How does a protein grip a surface where greasy side chains lie among acidic groups and exposed backbone? It has to cover the hydrocarbon closely while leaving the polar atoms with partners. Here that surface belongs to a glutamyl-tRNA amidotransferase from Lachnospiraceae, possibly a single domain of it, and the binder is a nanobody. Every structure and outcome below is computed, and none rests on a binding measurement.

Target sequence: MIIVDVNVFILDKFYDFELNEDAKVKEVIEEIVHMVEQKEKTAFTGDIKDMILVDNFRKDILNPDYTLAQQGIDSGWNLSLV

Starting nanobody: EVQLVESGGGLVQPGGSLRLSCAASGRTDSIHVVGWFRQAPGKGRELVASIYMRSGSPYYPDSVEGRFTISRDNAKRMVYLQMNSLRAEDTAVYYCAAVEVTSGGRASEYWGQGTQVTVSS

The two are predicted to dock like this:
């Protein structure tokens, strides 16, 4: 488990999430969406397949088929869900 | 680079309608998502609608209560916000913002300068 700061573009809000660094990014995206929907008590997306996760330090799109750990993401990283 | 320019704001009576436009110029082929945001004086900025440019899939927060519709015209490089049944609390500066995703796997965020919407009797 790692703790990262995630900027959710469509909400214009930052969240701190505890994420499993060994999960594939596509699974991480689903988990972030679920947690935001619970936190905001709203249906926030129509199609998760459109969403991407961005590494804000490197300005790189994270590959959805690899894990956060495989892509060098660790605690204290800043990400964007767009 | 992507440049965004909002238009269509103005003064309208409660219950009225406005259509906002967001014109994109520059390298618009790689725009991934566009959102309309608003900010009233003394309040935080909030999303009112977004659309994924490839799929056309829209999203609306509950706060707009089904009164707003986002749409796109990819050929004209335009994104629109139709606002109906306007209320005093919709008074704000409305911004369009976009995330561009390049073929090199990089993402960039761009914001327009905003257009004022005032709902007043």
């Amino acid at each position: 488990m790692i703790i990262v700061d995630v900027n959710v573009f469509i909400l214009d809000k930052f969240y701190d999430f505890e994420l499993n660094e060994d999960a594939k990014v596509k699974e991480v995206i689903e988990e972030i969406v679920h947690m935001v929907e619970q936190k905001e008590k709203t249906a926030f997306t129509g199609d998760i397949k459109d969403m991407i996760l961005v590494d804000n330090f490197r300005k790189d799109i994270l590959n959805p088929d690899y894990t956060l750990a495989q892509q060098g993401i660790d605690s204290g990283w800043n990400l964007s869900l767009v | 680079e992507v440049q965004l320019v909002e238009s269509g704001g103005g003064l309208v009576q409660p219950g009225g309608s406005l259509r906002l436009s967001c014109a994109a110029s520059g390298r618009t082929d790689s725009i991934h998502v566009v959102g309309w945001f608003r900010q009233a004086p003394g309040k935080g900025r909030e999303l009112v609608a977004s659309i994924y440019m490839r799929s056309g899939s829209p999203y609306y927060p509950d706060s707009v209560e089904g009164r707003f519709t986002i749409s796109r015209d990819n050929a004209k490089r335009m994104v629109y916000l139709q606002m109906n049944s306007l209320r005093a609390e919709d008074t704000a500066v409305y911004y369009c913002a976009a995330v561009e995703v390049t073929s090199g796997g990089r993402a960039s965020e761009y914001w327009g300068q905003g257009t004022q919407v005032t709902v007043s009797s």

Numbering runs sequentially along each chain, without an antibody scheme. Swaps always belong to the binder, whose three variable loops are CDR1, CDR2 and CDR3. Each candidate is made from and compared with the current lead, initially the starting nanobody.

## Candidate 1: CDR1

What effect does V33Y have on affinity for the target?

Prediction: Affinity decreases.

Binder V33 rests against target F9. Tyrosine also reaches target I10 and V82, but binder H32 loses its packing on V82, and binder A97 leaves F9. The ring seems to gain contacts by displacing its neighbours.

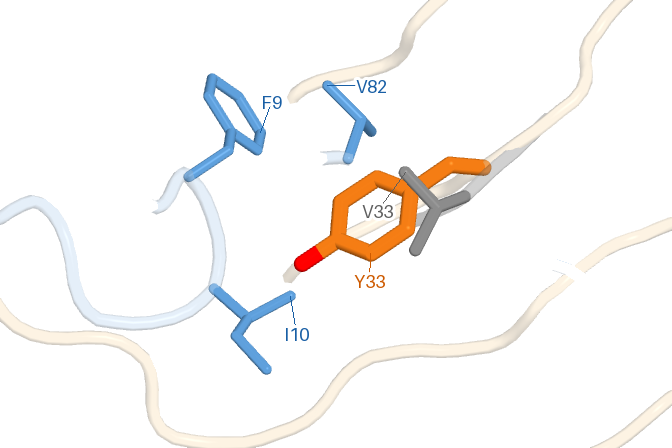
V33Y beside target F9, I10 and V82, with the old side chain gray, the new one orange and target residues blue. Only one of the repeated predictions is pictured each time, with dashes for its possible hydrogen bonds; the discussion ignores those that don't recur across predictions.

## Candidate 2: CDR3

Consider V101I. Does it raise, lower or preserve binding?

Prediction: It raises it.

Valine touches target I61, while isoleucine, one carbon larger, spans both I61 and I52. Covering more hydrocarbon without sacrificing other contacts probably explains the gain. This becomes the current lead.

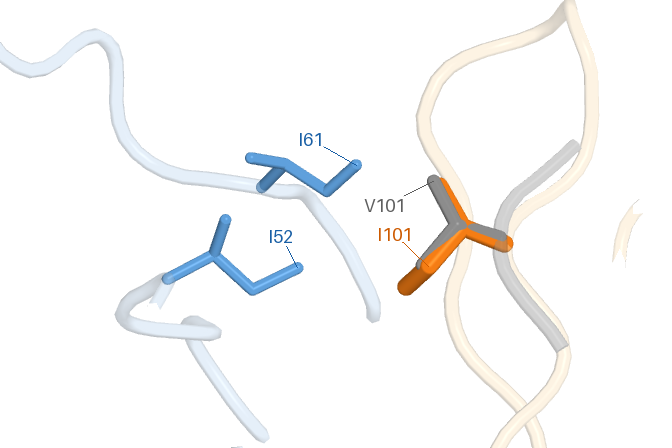
V101I with target I52 and I61.

## Candidate 3: CDR2

With P58A, does binding drop?

Prediction: No, it holds about steady.

Proline makes no lasting contact here. With alanine, the binder backbone hydrogen-bonds to target T45, yet an exposed bond may only replace one with water. The swap is not kept.

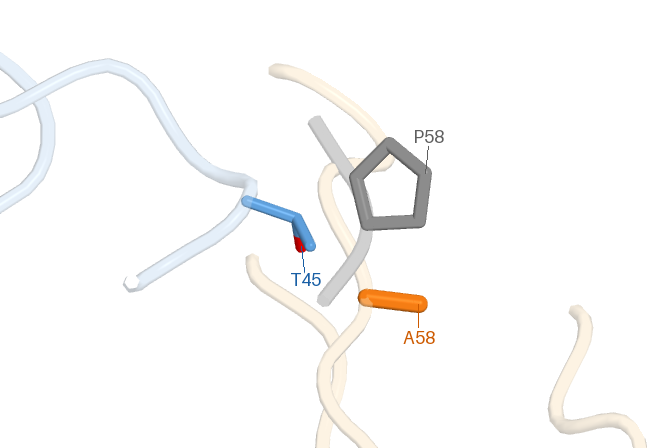
P58A near target T45.

## Candidate 4: all three loops

What is your best estimate for H32Y, R54S and I101V together: stronger, weaker or unchanged binding?

Prediction: Weaker, by this estimate.

Binder H32 hydrogen-bonds to the target backbone at D50 and V82; tyrosine keeps only the D50 bond, although binder Y52 picks up V82. R54S removes a marginal contact. I101V gives up target I52, reversing the earlier gain, so tyrosine need not be responsible.

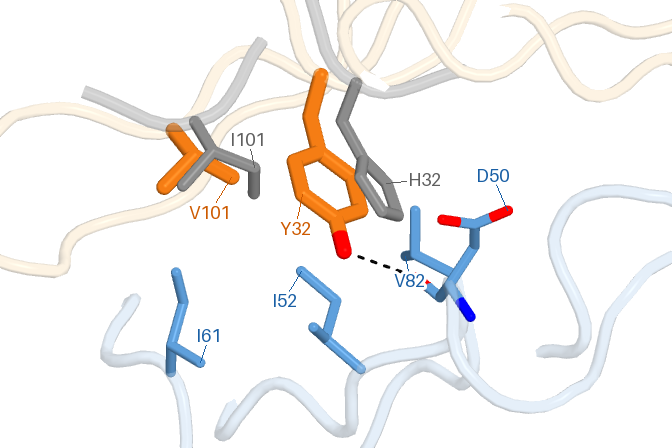
H32Y and I101V among target D50, I52, I61 and V82.

## Candidate 5: CDR1 and CDR2

Does the H32L, Y59V variant hold the target as well as before?

Prediction: No, it holds on far less well.

Leucine at 32 still packs against target I52 and V82, but its side chain cannot make histidine's hydrogen bonds. Valine at 59 retains target F44 while losing both packing and a hydrogen bond at A43. Stripping polar partners from two places plausibly adds up.

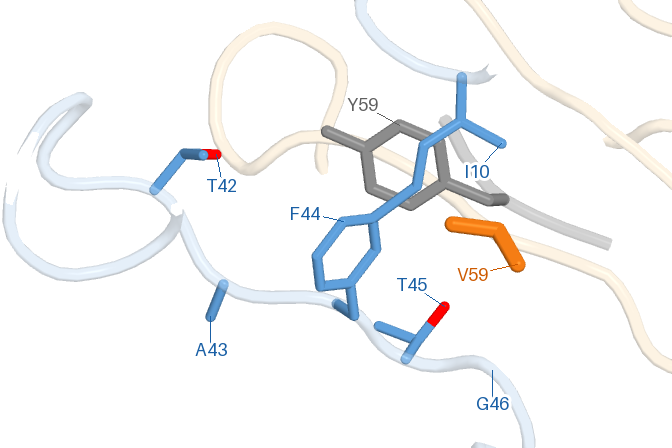
Y59V beside target I10, A43, F44 and T45.

## Candidate 6: CDR2

Do S50W and S57N give better affinity than the current lead has?

Prediction: No, much poorer affinity.

Both serines only graze the target. Tryptophan now presses on target F9 and I10, and asparagine bonds to target D50. However, binder V33 and A97 lose F9, and H32 loses its bond to target V82, suggesting that the large ring disturbs an already close fit.

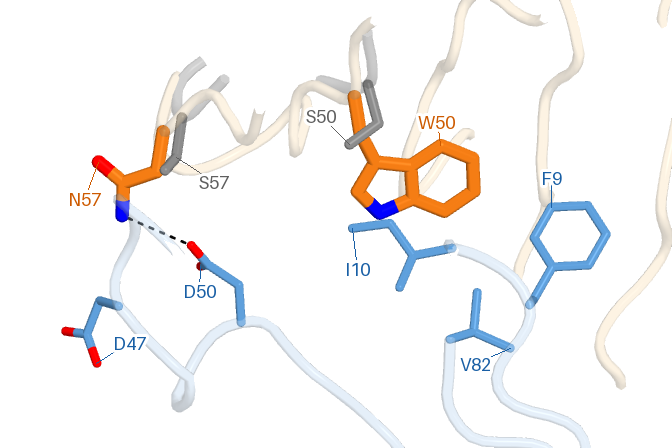
S50W and S57N with target F9, I10, D47 and D50.

## Candidate 7: CDR1 and CDR3

How do G35L and G105P affect affinity?

Prediction: Affinity decreases sharply.

Leucine reaches target F9 and I10, which glycine hardly could, but binder V33 loses F9 and H32 loses target V82. Proline, which has no amide hydrogen, trades G105's backbone bond with target I61 for packing. Either crowding or the missing bond could be costly.

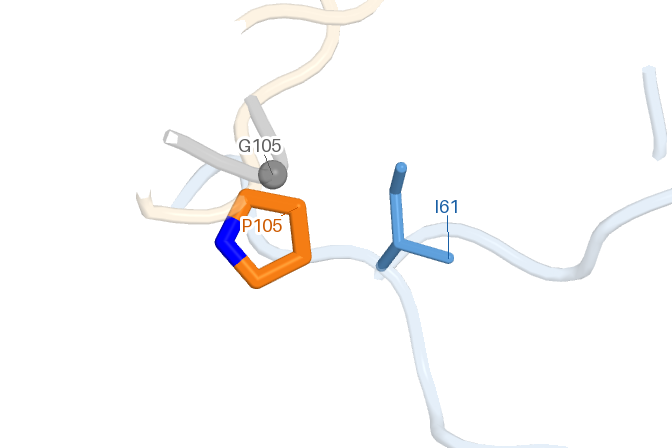
G105P next to target I61.

## Candidate 8: CDR3

Consider E100L, I101A and R106K. Do they raise, lower or preserve binding?

Prediction: They raise it.

Position 100 makes no steady contact either way, and alanine at 101 nearly lets go of target I52 and I61. Lysine keeps arginine's bond to the backbone of target R58 and adds a salt bridge to target D60, while binder A107 settles onto I61. These gains may outweigh the loss, though no swap is isolated. All three enter the current lead.

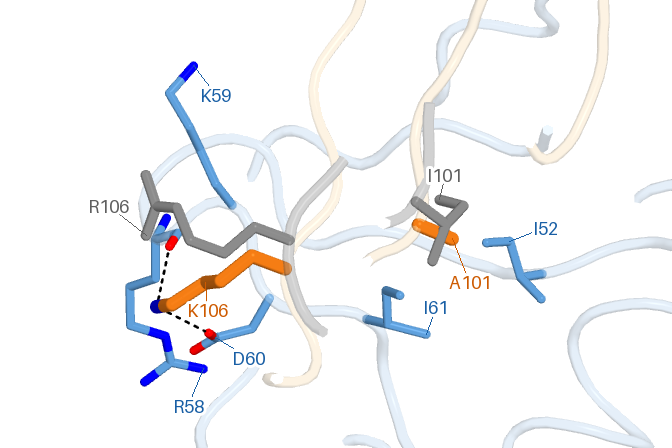
R106K and I101A with target I52, R58, D60 and I61.

## Candidate 9: CDR1 and CDR3

Judge the V33L, G105L variant: does binding drop?

Prediction: No, it stays about level.

Leucine at 33 keeps target F9 and adds V82. Leucine at 105, unlike proline, preserves the backbone bond with target I61, suggesting that this bond does not require glycine. Neither swap is kept.

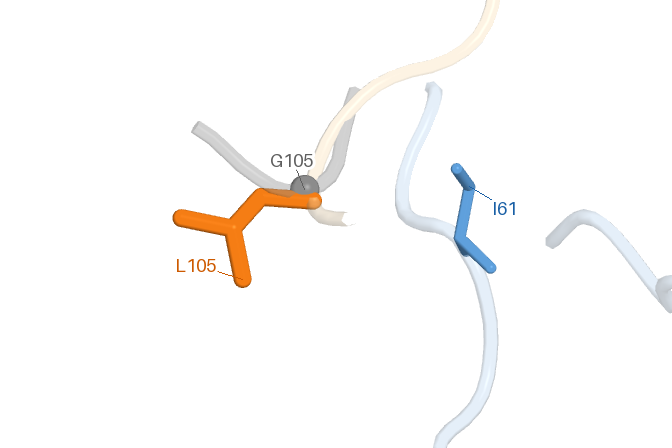
G105L next to target I61.

## Candidate 10: CDR2 and CDR3

Would you estimate that P58A, Y59L and A101I strengthen, weaken or preserve binding?

Prediction: They strengthen it.

Alanine at 58 makes no steady contact. Leucine at 59 keeps tyrosine's packing on target I10 and T45 but drops F44, and isoleucine regains target I61. Binder E109 also bonds to target N7, and framework W111 meets target D12. The earlier V101I result makes isoleucine a plausible contributor. This trio joins the current lead.

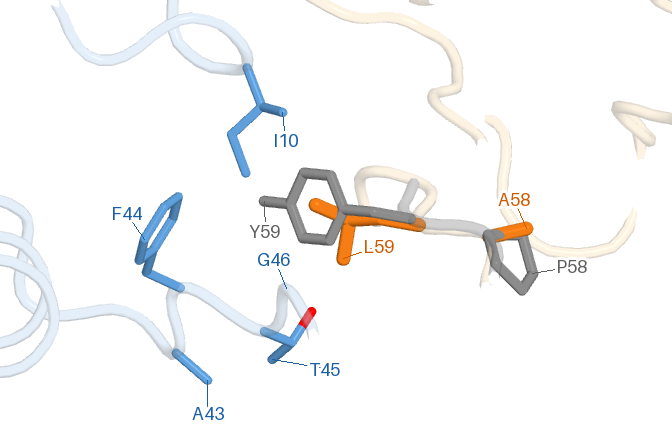
Y59L and P58A near target I10, F44 and T45.

## Candidate 11: CDR1 and CDR3

With V33Y and I101F, does the binder hold on as well as before?

Prediction: No, it holds on less well.

Tyrosine adds target I10 to valine's F9 and V82, while phenylalanine, like isoleucine, touches target I61. Meanwhile framework F37 loses I10, binder K106 stops packing on target D60, and the bond to target N7 disappears. Again, a ring at 33 appears to unsettle its surroundings.

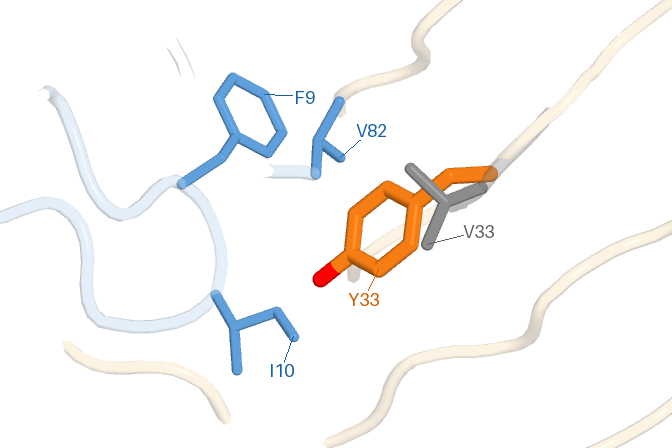
V33Y with target F9, I10 and V82.

## Candidate 12: CDR1 and CDR2

Do V33H, Y52N and S55G improve on the current lead's affinity?

Prediction: No, affinity is far poorer.

No reliable bound arrangement emerges, so the new contacts are unknown. In the current lead, these positions pack against target F9, D50 and V82, and S55 hydrogen-bonds to D50. Altering all three probably removes too much support.

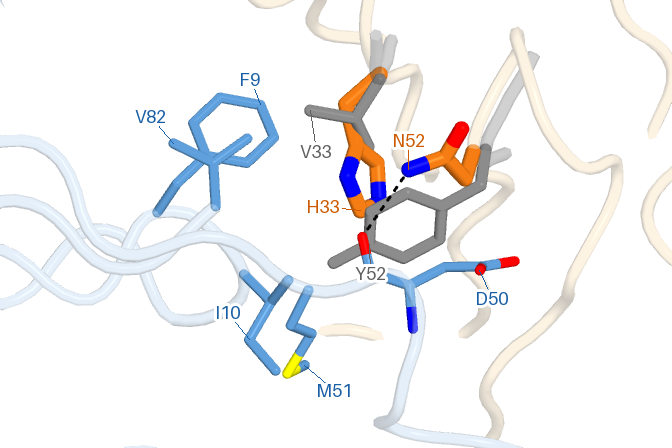
V33H and Y52N with target F9, D50 and V82.

## Candidate 13: CDR2

What do S50T and S57F do to affinity?

Prediction: Affinity decreases.

Replacing two barely engaged serines, threonine reaches target I10 and phenylalanine lies against target T45 and G46. But binder F37 loses I10, L59 loses T45, and E109 loses its bond to target N7. The newcomers seem to take over surface that was already covered.

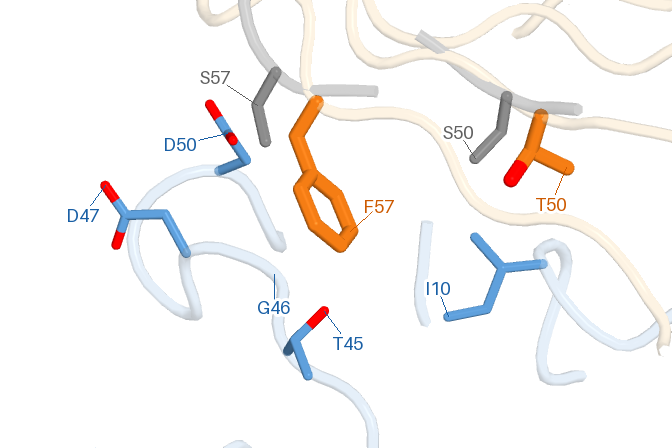
S57F and S50T near target I10, T45 and G46.

## Candidate 14: CDR2 and CDR3

Consider Y52K, S55H and V99M. Is binding raised, lowered or preserved?

Prediction: It is greatly lowered.

Methionine keeps valine's contacts with target F9 and V82. Lysine gives up tyrosine's packing on V82 and bonds to the target backbone at D50 and V82, while binder H32 loses those same bonds. Histidine at 55 forfeits serine's bond to D50, and binder G105 loses its bond with target I61. Lysine may be competing with H32 for partners.

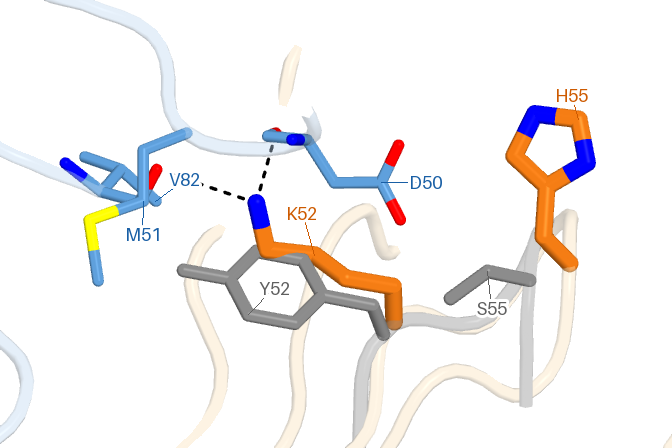
Y52K and S55H beside target D50, M51 and V82.

## Candidate 15: CDR3

Judge the L100E, A107L variant: does binding drop?

Prediction: No, it climbs.

Position 100 still has no steady partner. Leucine at 107 keeps target V54 and reaches V82, surrendering alanine's contact with I61 and backbone bond with target K59. Elsewhere, binder L47 gains target F44, Y52 gains M51 and S57 bonds to D50, though H32 loses its D50 bond. Better hydrophobic coverage may underlie this resettling. Both swaps pass into the current lead.

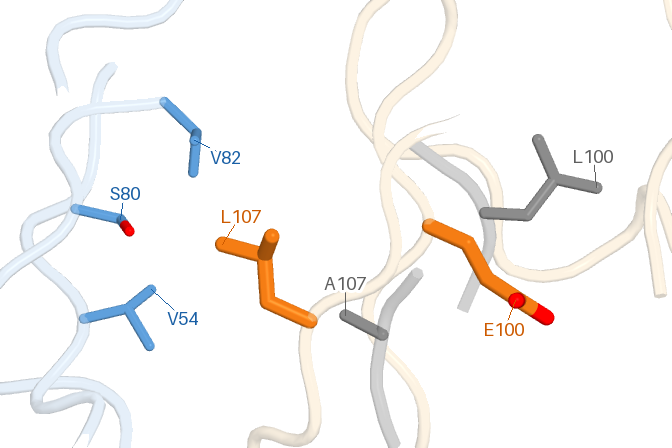
A107L and L100E with target V54, S80 and V82, the old binder laid onto the new pose.

## Candidate 16: CDR1 and CDR3

By your best estimate, do H32Y and K106R strengthen, weaken or preserve binding?

Prediction: They roughly preserve it.

Tyrosine keeps target I52 and exchanges histidine's hold on V82 for a bond to the backbone of D50. Position 106 only brushes target K59 with either residue, and binder G104 gains a backbone bond with target D60. The trades apparently balance, and the current lead stands.

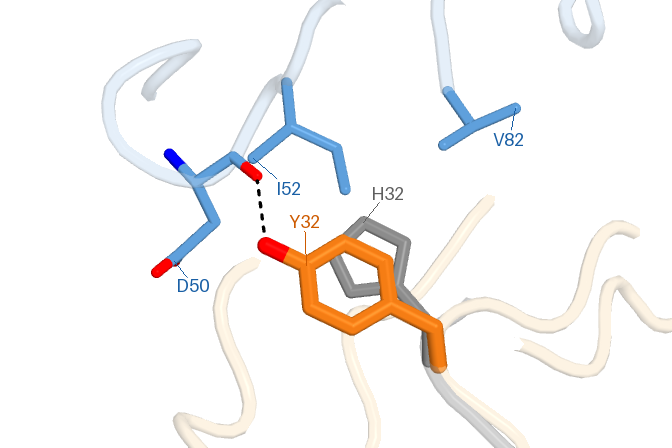
H32Y with target D50, I52 and V82.

## Candidate 17: all three loops

Does the G35K, S57Y, I101F variant hold on as well as before?

Prediction: No, far less well.

No trustworthy complex emerges. Lysine might place a charge beside target F9, tyrosine replaces a serine bonded to target D50, and phenylalanine enlarges the residue against target I52 and I61. Which matters most cannot be determined.

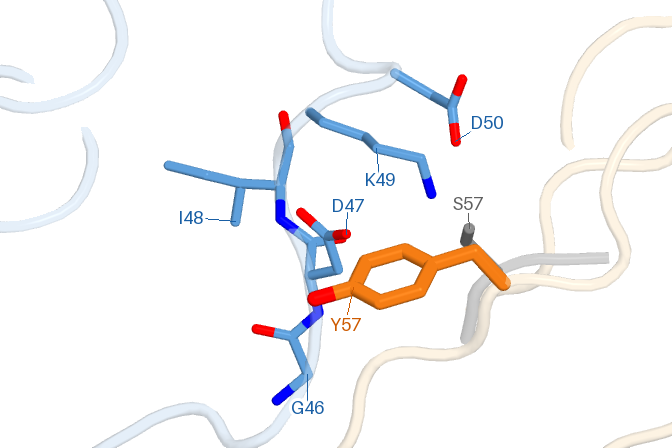
S57Y near target G46, D47 and D50, the variant laid onto the earlier design's pose.

## Candidate 18: all three loops

Do H32R, Y52R and K106H give better affinity than the current lead has?

Prediction: No, poorer affinity.

Arginine at 32 loses histidine's grip on target I52 and V82. Arginine at 52 bonds to the target backbone at D50 and V82 but abandons tyrosine's packing on M51 and V82. Histidine at 106 packs against target K59, while binder L107 leaves V82. Charged groups appear to be poor substitutes for this packing.

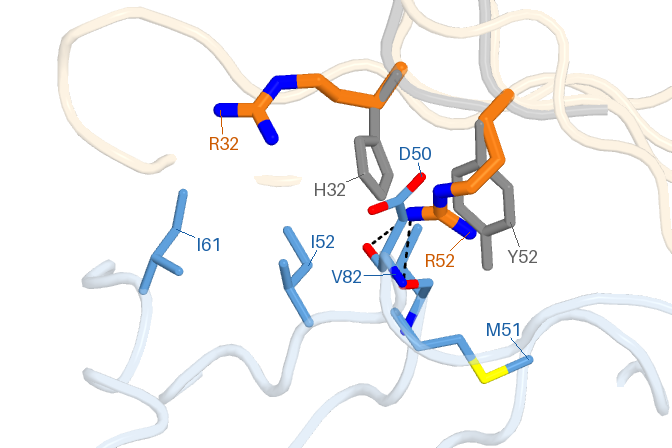
Y52R and H32R among target D50, M51, I52 and V82.

## Candidate 19: CDR2 and CDR3

What effect do Y52P, S55L and L107F have on affinity?

Prediction: Affinity decreases steeply.

Proline loses all of tyrosine's steady contacts, leucine cannot replace serine's bond to target D50, and binder S57 loses its D50 bond too. Phenylalanine keeps target V82 but exchanges V54 for S80. CDR2's release of D50 is a likely cause, so phenylalanine's own effect remains uncertain.

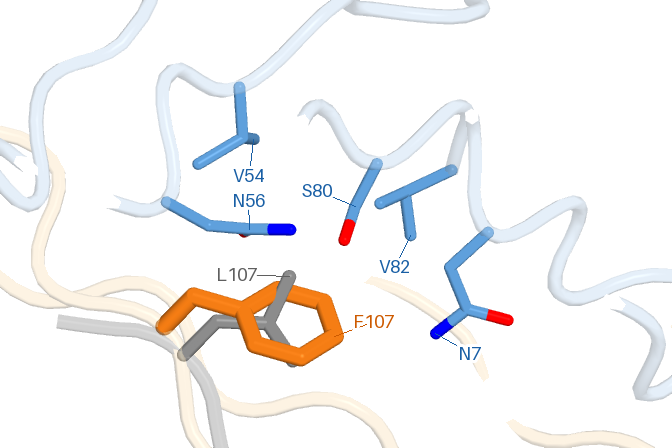
L107F with target V54, S80 and V82.

## What this target asks of a binder

The best design is candidate 15, carrying P58A, Y59L, V101I, R106K and A107L. Its modelled interface is confident, and it is predicted to bind far better than the starting nanobody.

Final sequence: EVQLVESGGGLVQPGGSLRLSCAASGRTDSIHVVGWFRQAPGKGRELVASIYMRSGSALYPDSVEGRFTISRDNAKRMVYLQMNSLRAEDTAVYYCAAVEITSGGKLSEYWGQGTQVTVSS

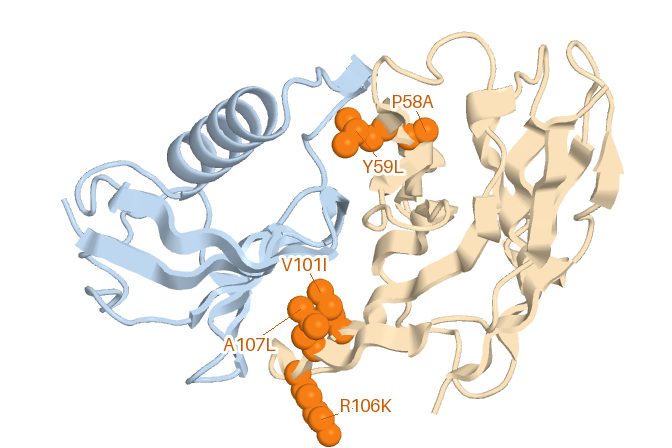
The final complex, with the target pale blue, the binder pale orange and side chains that differ from the start as orange spheres.

The predictions favor close hydrophobic packing. Target F9 and I10 are covered by binder V33, A97 and V99 and framework F37 and L47. Medium aliphatic side chains suit the flanks: L59 against target I10 and F44, I101 against I52 and I61, and L107 against V54 and V82. Of the retained swaps, only V101I shows a gain on its own.

Around target D50 and V82, the predictions favor rings and small hydrogen-bond donors: histidine or possibly tyrosine at binder 32, tyrosine at 52, and serines at 55 and 57. The framework adds polar anchors, with R45 pairing with target D12, and Y60 and D62 bonding to the stretch from target T42 to T45.

They disfavor rings at binder 33 and, with less certainty because the swaps come in groups, bulk at 35, 50 and 57, proline at 105, and replacing Y52 or S55. On this surface, an added contact is expected to help most when it leaves the packing around target F9 intact and the polar groups at D50 partnered.